The binder covers a surface made largely of loops, together with parts of the neighbouring strands and a short helix, on a PRC-barrel domain-containing protein from a Chloroflexota bacterium. The sequence shown may be a single domain of that protein. All structures and binding outcomes here are computed predictions, and none has been measured.

Target: MRLTKVAGMPVVDTHVARQAGIVSDVLLDLQTGRVAVLNVKHGDGWLVQRIPAEYIYRLGPHTVLVADTVAVDLGPPPTDQRWFPIDSVVGLEVMTEGGDRVGQITDAELDDHTLDVRAYLLRNPSGAWRRGGRVHPDEVVSCSPELMLVRERKEGKARKERKK

Starting binder: MSRAEIIFELLIEYTKDEKDKEEIKKLYKKFREKLGEKDPEATNIYYDAIDVMNKNLDKLEPEEAEEILAKAAREGN

Predicted starting complex, target first:
């Protein structure tokens, strides 16, 4: 599922077969490559529930399926400064540790069941990233709201070493 | 106090229609009973209370709506 398609989807609590609201945001752990939290709004947004990924059963084609959302509201809500909302992920600049431009994130491909990020999708990819236009989460070194740093791809390094 | 109970108290405080306010109070009492029994009806009652408030949003001043959101978010941190 594309990350940008999840916003605005209905959320259904499968425990009681009832609509639990509308997805207002998805918070990603960019470094580990995983959905961390689903923000679910009610009405015009006067209440936002933060649903940890462990309560998400799956991302359906038209509906997000969650389990027992009252249990989420019985404990402290999850928080983590390392989690990034959709608007911080889309358009994020990507650069190598050596300072070479990689591209800009335009979307992410999510596994519908595990909620893992399979790839970050790039706009205007450069160099080794032109093929496929994708960054895998295991290539990520660090993230900030302005920049994702990734490892250099070994193909370029192996080529340099052979010339020596 | 759980976040769900805090939400119920906010709903009671800010719901202006007296019949709806009394309904939310009854739902809150029933919610606590069903939650203690681990009955899934607690989840339905929680959503019923939220639905009552959703029907009352147009009666809130903008500052009141922002206050509810801020209080619910602080308890959500």
């Amino acid at each position: 599922m594309r990350l940008t398609k999840v916003a605005g989807m209905p959320v259904v609590d499968t425990h009681v077969a009832r609509q639990a609201g509308i997805v207002s945001d998805v918070l990603l752990d960019l470094q580990t490559g995983r959905v961390a939290v689903l923000n679910v709004k009610h009405g015009d947004g006067w209440l936002v529930q933060r649903i940890p990924a462990e309560y998400i059963y799956r991302l359906g084609p038209h509906t997000v399926l969650v389990a027992d959302t009252v249990a989420v509201d019985l404990g402290p809500p999850p928080t983590d400064q390392r989690w990034f909302p959709i608007d911080s992920v889309v358009g994020l600049e990507v650069m190598t540790e050596g300072g070479d431009r990689v591209g800009q994130i335009t979307d992410a491909e999510l596994d519908d069941h595990t909620l893992d990020v399979r790839a970050y999708l790039l706009r205007n990819p450069s160099g080794a990233w032109r093929r496929g236009g994708r960054v895998h989460p295991d290539e990520v070194v660090s993230c900030s709201p302005e920049l994702m740093l990734v490892r250099e791809r070994k193909e370029g390094k192996a080529r340099k070493e052979r010339k020596k | 106090m759980s976040r769900a109970e805090i939400i119920f108290e906010l709903l009671i405080e800010y719901t202006k229609d007296e019949k709806d306010k009394e309904e939310i109070k009854k739902l809150y009492k029933k919610f606590r009973e069903k939650l203690g029994e681990k009955d899934p009806e607690a989840t339905n009652i929680y959503y019923d209370a939220i639905d009552v408030m959703n029907k009352n949003l147009d009666k809130l001043e903008p500052e009141e709506a922002e206050e509810i959101l801020a209080k619910a978010a602080r308890e959500g941190n």

The binder has 77 residues and four helices. Initially, helix 3 lies across target V16, R18, H42, W46 and V70, while the start of helix 1 meets target D73. Each step makes substitutions in the incumbent, the best design so far, and is compared with it.

## Step 1: I50R/E66H

If I50R/E66H is introduced, binding is predicted to improve. In helix 3, binder I50 rests against target H42 and L47; arginine keeps these contacts and adds a hydrogen bond to the target A20 backbone. In helix 4, H66 meets target W46, where glutamate had no lasting contact. The binder also repositions, its N54 gaining a bond to the target W46 backbone. Either substitution could be responsible, and both are carried forward.

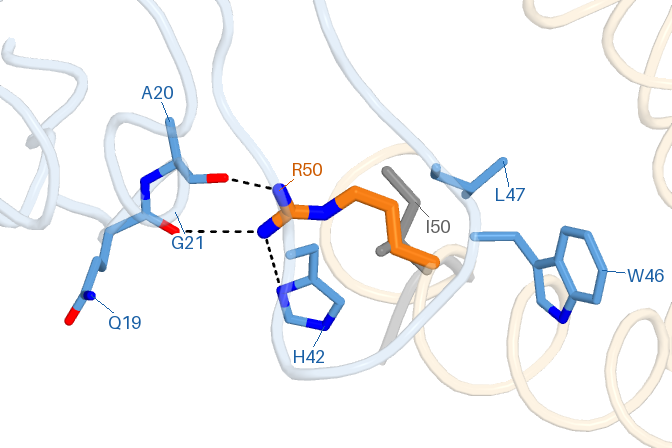
I50R near target A20, H42 and L47, with the old side chain gray, the new one orange and target residues blue. In every panel, a dashed line is a polar contact in that particular model; the text goes by what most predictions agree on, which may be fewer bonds.

## Step 2: R3I/D51Q

For R3I/D51Q, predicted binding falls sharply, and the variant cannot be placed reliably on the target. In the incumbent, binder R3 in helix 1 lies near the like-charged target R50, and binder D51 in helix 3 only grazes target H42. These contacts do not explain so large a loss, and both substitutions are dropped.

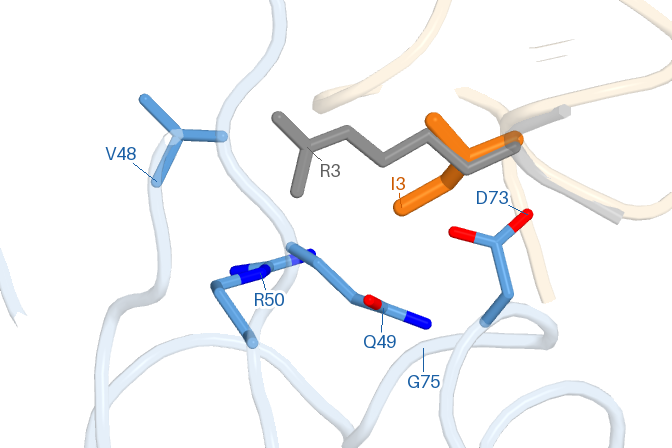
R3I, overlaid on the earlier design's pose, near target Q49, R50 and D73.

## Step 3: Y46E/N54T/L57M

Y46E/N54T/L57M leaves a binder predicted to be weaker. All three sites are in helix 3. Binder position 46 trades contact with target Q49 for V70 and a bond to the A71 backbone. T54 touches target H42 but lacks the asparagine's bonds to the target W46 and L47 backbone, a plausible cost. M57 keeps target W46 and loses L47. The incumbent stays.

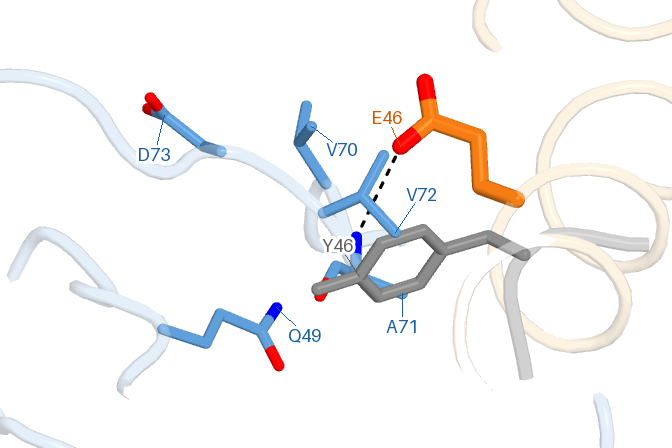
Y46E near target Q49, V70 and A71.

## Step 4: L27M/M53L/D58N

Against the target, the L27M/M53L/D58N form is predicted to outperform the incumbent. Binder position 27, in helix 2, is off the interface with either residue. In helix 3, L53 contacts target L47 as methionine did, and N58 preserves the aspartate's hydrogen bond to target W46. Removing a negative charge near target D44 may help, although the contacts change too little to settle the cause. All three are retained.

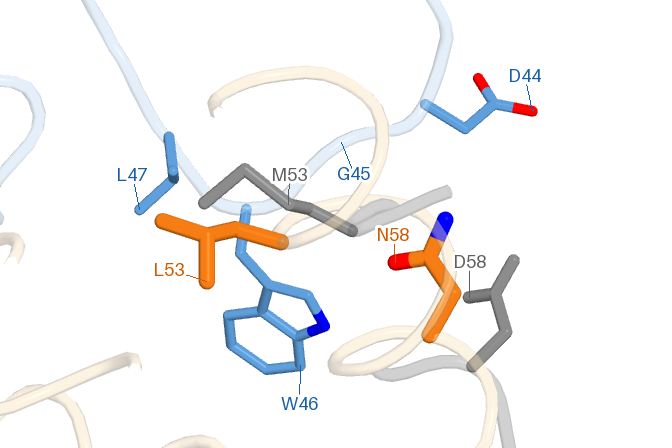
D58N and M53L near target D44, W46 and L47.

## Step 5: N44K/N58M

With N44K/N58M, the expected result is severely impaired binding. In helix 3, binder N44 touches target V16 and hydrogen-bonds to R18, whereas lysine makes no persistent contact and brings a positive charge toward that arginine. M58 gives up the bond to target W46 and simply rests against target D44. Either lost polar contact could contribute, and the pair is rejected.

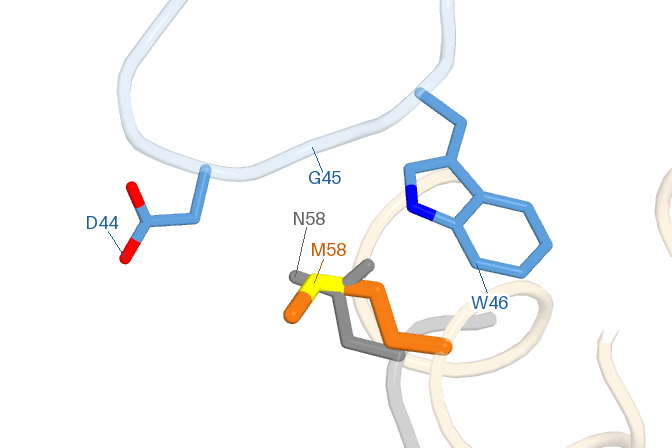
N58M near target D44, G45 and W46.

## Step 6: P40Q/N54V

On introducing P40Q/N54V, computed binding drops steeply. Binder P40, at the start of helix 3, only brushes target H15 and V16; glutamine contacts both and bonds to the H15 backbone. V54 still touches target L47, but its side chain cannot hydrogen-bond to the target W46 and L47 backbone. That loss probably outweighs the added contact, so the incumbent stands.

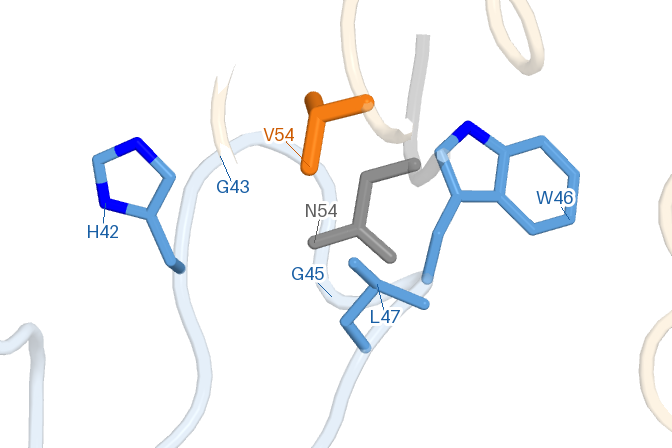
N54V near target G45, W46 and L47.

## Step 7: D51L/A65V

D51L/A65V makes the binder much weaker in the prediction. In this incumbent, binder D51 forms a salt bridge with target R18, which leucine replaces with a nonpolar contact to H42. Binder position 65, in helix 4, touches target W46 as either alanine or valine. The missing charge pair is the likelier cause, though crowding by valine is not excluded. Neither is kept.

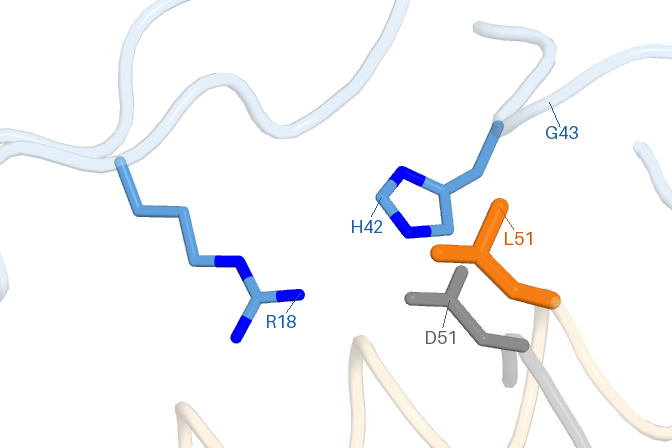
D51L near target R18 and H42.

## Step 8: Y46N/L57V

The Y46N/L57V form is expected to perform far worse than the incumbent, and no dependable bound arrangement emerges. Binder Y46 spans target Q49, V70, V72 and L74, hydrogen-bonding to Q49 and the V72 backbone. Binder L57 covers target W46 and L47. Both replacements are smaller and presumably leave these surfaces unfilled. They are discarded.

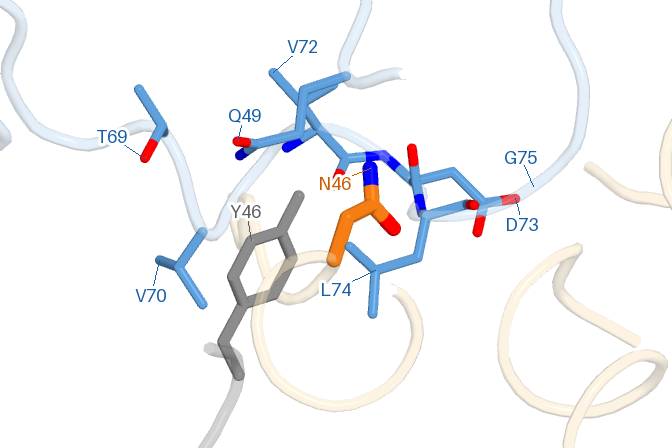
Y46N, overlaid on the earlier design's pose, near target Q49, V70, V72 and L74.

## Step 9: P40Q/R50V/L69F

If P40Q/R50V/L69F is introduced, the prediction is a large impairment. Q40 again engages target H15 and V16. V50 keeps target H42 but loses the arginine's contact with L74 and its bond to the A20 backbone. In helix 4, F69 stays on target W46 and exchanges P76 for L47. Shortening binder residue 50 is a plausible cause, but it is not tested alone. The incumbent is unchanged.

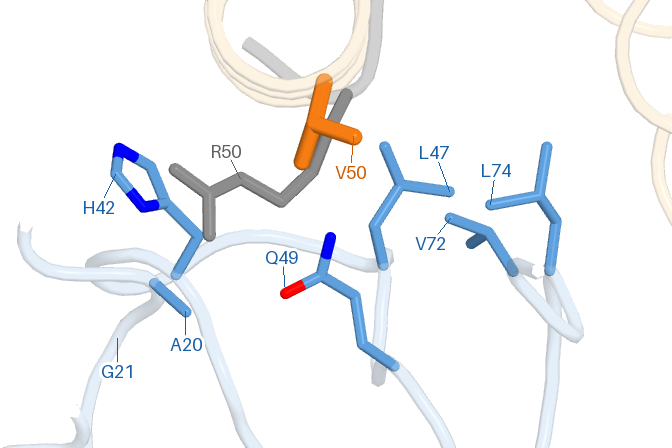
R50V near target A20, H42 and L74.

## Step 10: R3N/N54Y

For R3N/N54Y, modelled binding goes down markedly. N3 hydrogen-bonds to target D73 and the L74 backbone but cannot reproduce the arginine's salt bridge with D73. Y54 reaches target H42 and L74 and keeps a bond to the L47 backbone, while losing the bond to W46. The bulky ring may fit this loop less well than a compact amide. Both are rejected.

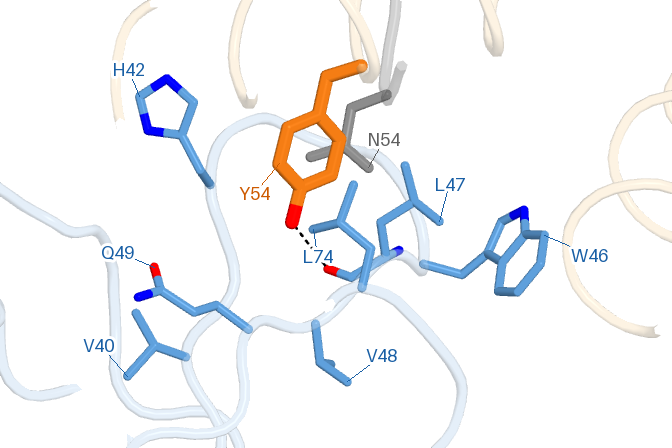
N54Y near target H42, W46, L47 and L74.

## Step 11: D48G/R50I/L69K

D48G/R50I/L69K yields a binder expected to be weaker. Glycine removes binder D48's salt bridge with target R18 and may also destabilise helix 3. I50 touches target H42 without bonding to the A20 backbone, and K69 retains target W46 but not P76. The binder settles in a different position, so the loss is hard to apportion. None is carried forward.

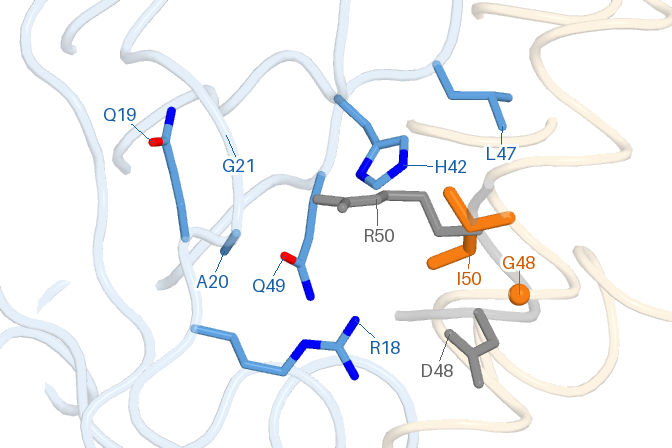
R50I and D48G near target R18, A20 and H42.

## Step 12: A4K/N54M

Against the target, A4K/N54M is computed to fare much worse than the incumbent. In helix 1, binder A4 bonds through its backbone to target D73, whereas K4 bonds to the target V72 backbone. M54 contacts target L47, Q49 and L74 but forms neither of the asparagine's backbone bonds. As with the other replacements at this site, hydrophobic contact appears to be a poor substitute. The incumbent remains.

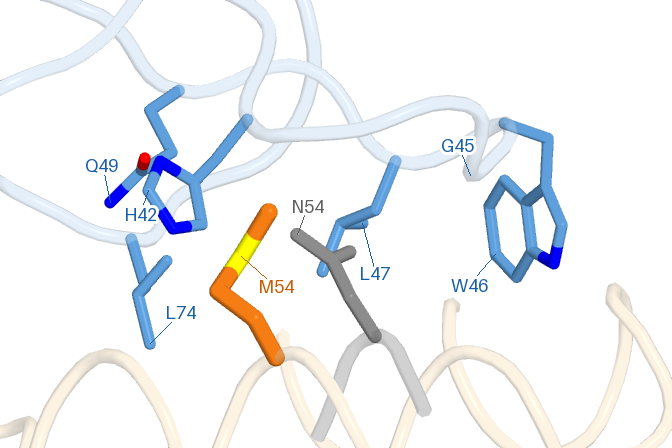
N54M near target W46, L47, Q49 and L74.

## Step 13: R50L/D51Y

With R50L/D51Y, binding is predicted to be heavily impaired, and the variant finds no credible placement. The side chains removed are those that bond to the target A20 backbone and pair with target R18. Losing both neighbouring polar anchors probably unseats the middle of helix 3. The pair is dropped.

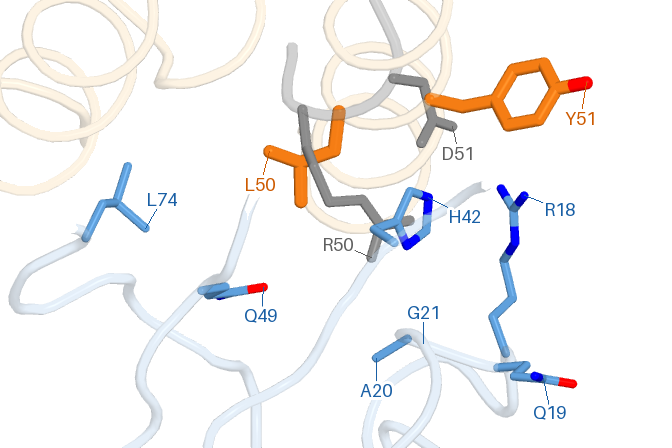
R50L and D51Y, overlaid on the earlier design's pose, near target R18, A20 and H42.

## Step 14: L35P/N56H

For L35P/N56H, predicted binding goes up. Neither binder position 35, in the loop after helix 2, nor position 56, in helix 3, holds a contact with the target before or after. Elsewhere, binder F31, E37 and A73 gain contacts with target L74, V70 and P76, respectively. Proline may reshape the loop, but any such effect is indirect and unproven. Both join the incumbent.

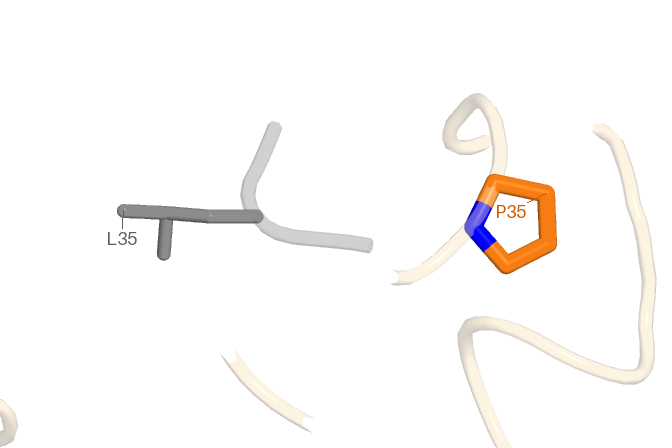
L35P, with the old binder overlaid on the new pose and no target residue near enough to be drawn.

## Step 15: T43I/L53M

T43I/L53M leaves the binder with lower predicted affinity. In helix 3, binder T43 hydrogen-bonds to target H15 and touches V16 and V70. Isoleucine contacts target H15 and V16 but has no hydroxyl to make the bond. M53 touches target L47 just as leucine does, so its role is unclear. Neither is retained.

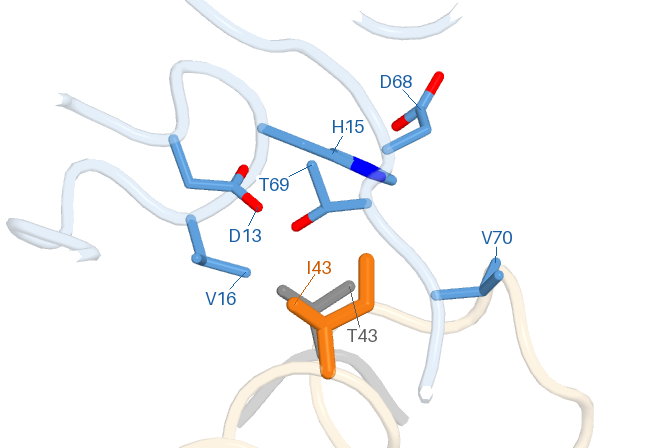
T43I near target H15, V16 and V70.

## Step 16: I6V/L53I

The I6V/L53I form is predicted to bind the target better than the incumbent. Binder position 6, in helix 1, stays off the interface, and I53 keeps the leucine's contact with target L47. Binder R3 loses its salt bridge with target D73 but gains a bond to the G75 backbone, while binder R50 adds one to the target Q19 backbone. Small packing adjustments may underlie the gain, which cannot be assigned to either substitution. Both are kept.

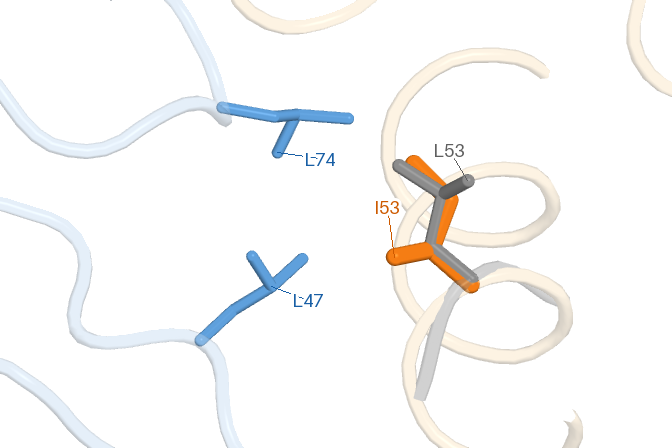
L53I near target L47 and L74.

## The resulting design

The best design overall carries I6V/L27M/L35P/I50R/M53I/N56H/D58N/E66H. It is predicted to bind far better than the starting design, and its interface is modelled with confidence.

Its sequence is: MSRAEVIFELLIEYTKDEKDKEEIKKMYKKFREKPGEKDPEATNIYYDARDVINKHLNKLEPEEAHEILAKAAREGN

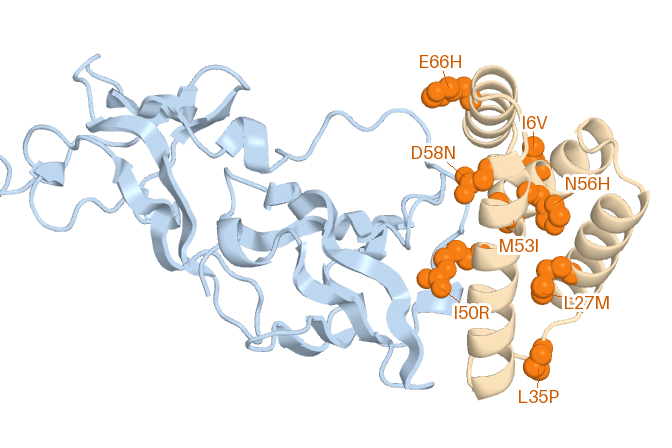
The whole final complex, with the target pale blue, the binder pale orange and the side chains that differ from the start as orange spheres.

## What the predictions favor

Helix 3 carries most of the interface. Because substitutions are always tested in groups, the preferences at single positions are inferences. The predictions favor arginine at binder position 50, long enough to lie along target H42 and L74 and bond to the Q19 and A20 backbone. They also favor asparagine at binder position 54, whose amide suits the backbone of target W46 and L47. Target R18 is best met by binder N44 and the acidic D48 and D51.

Binder Y46 supplies a large ring and hydrogen bonding along target Q49 and T69 to L74, while binder Y47, never varied, covers target D13, V16 and A20. Target W46 and L47 suit an aliphatic cover from binder I53, L57, A65 and L69, edged by the polar N58 and H66. Binder R3 and A4 hold the target stretch from D73 to P77, and a small polar residue appears preferable at binder position 43.

The predictions argue against hydrophobic replacements at binder positions 50, 51, 54 and 58, smaller side chains at 46, and lysine or the loss of an acid facing target R18. On this surface, extra nonpolar contact does not appear to compensate for a lost hydrogen bond or salt bridge.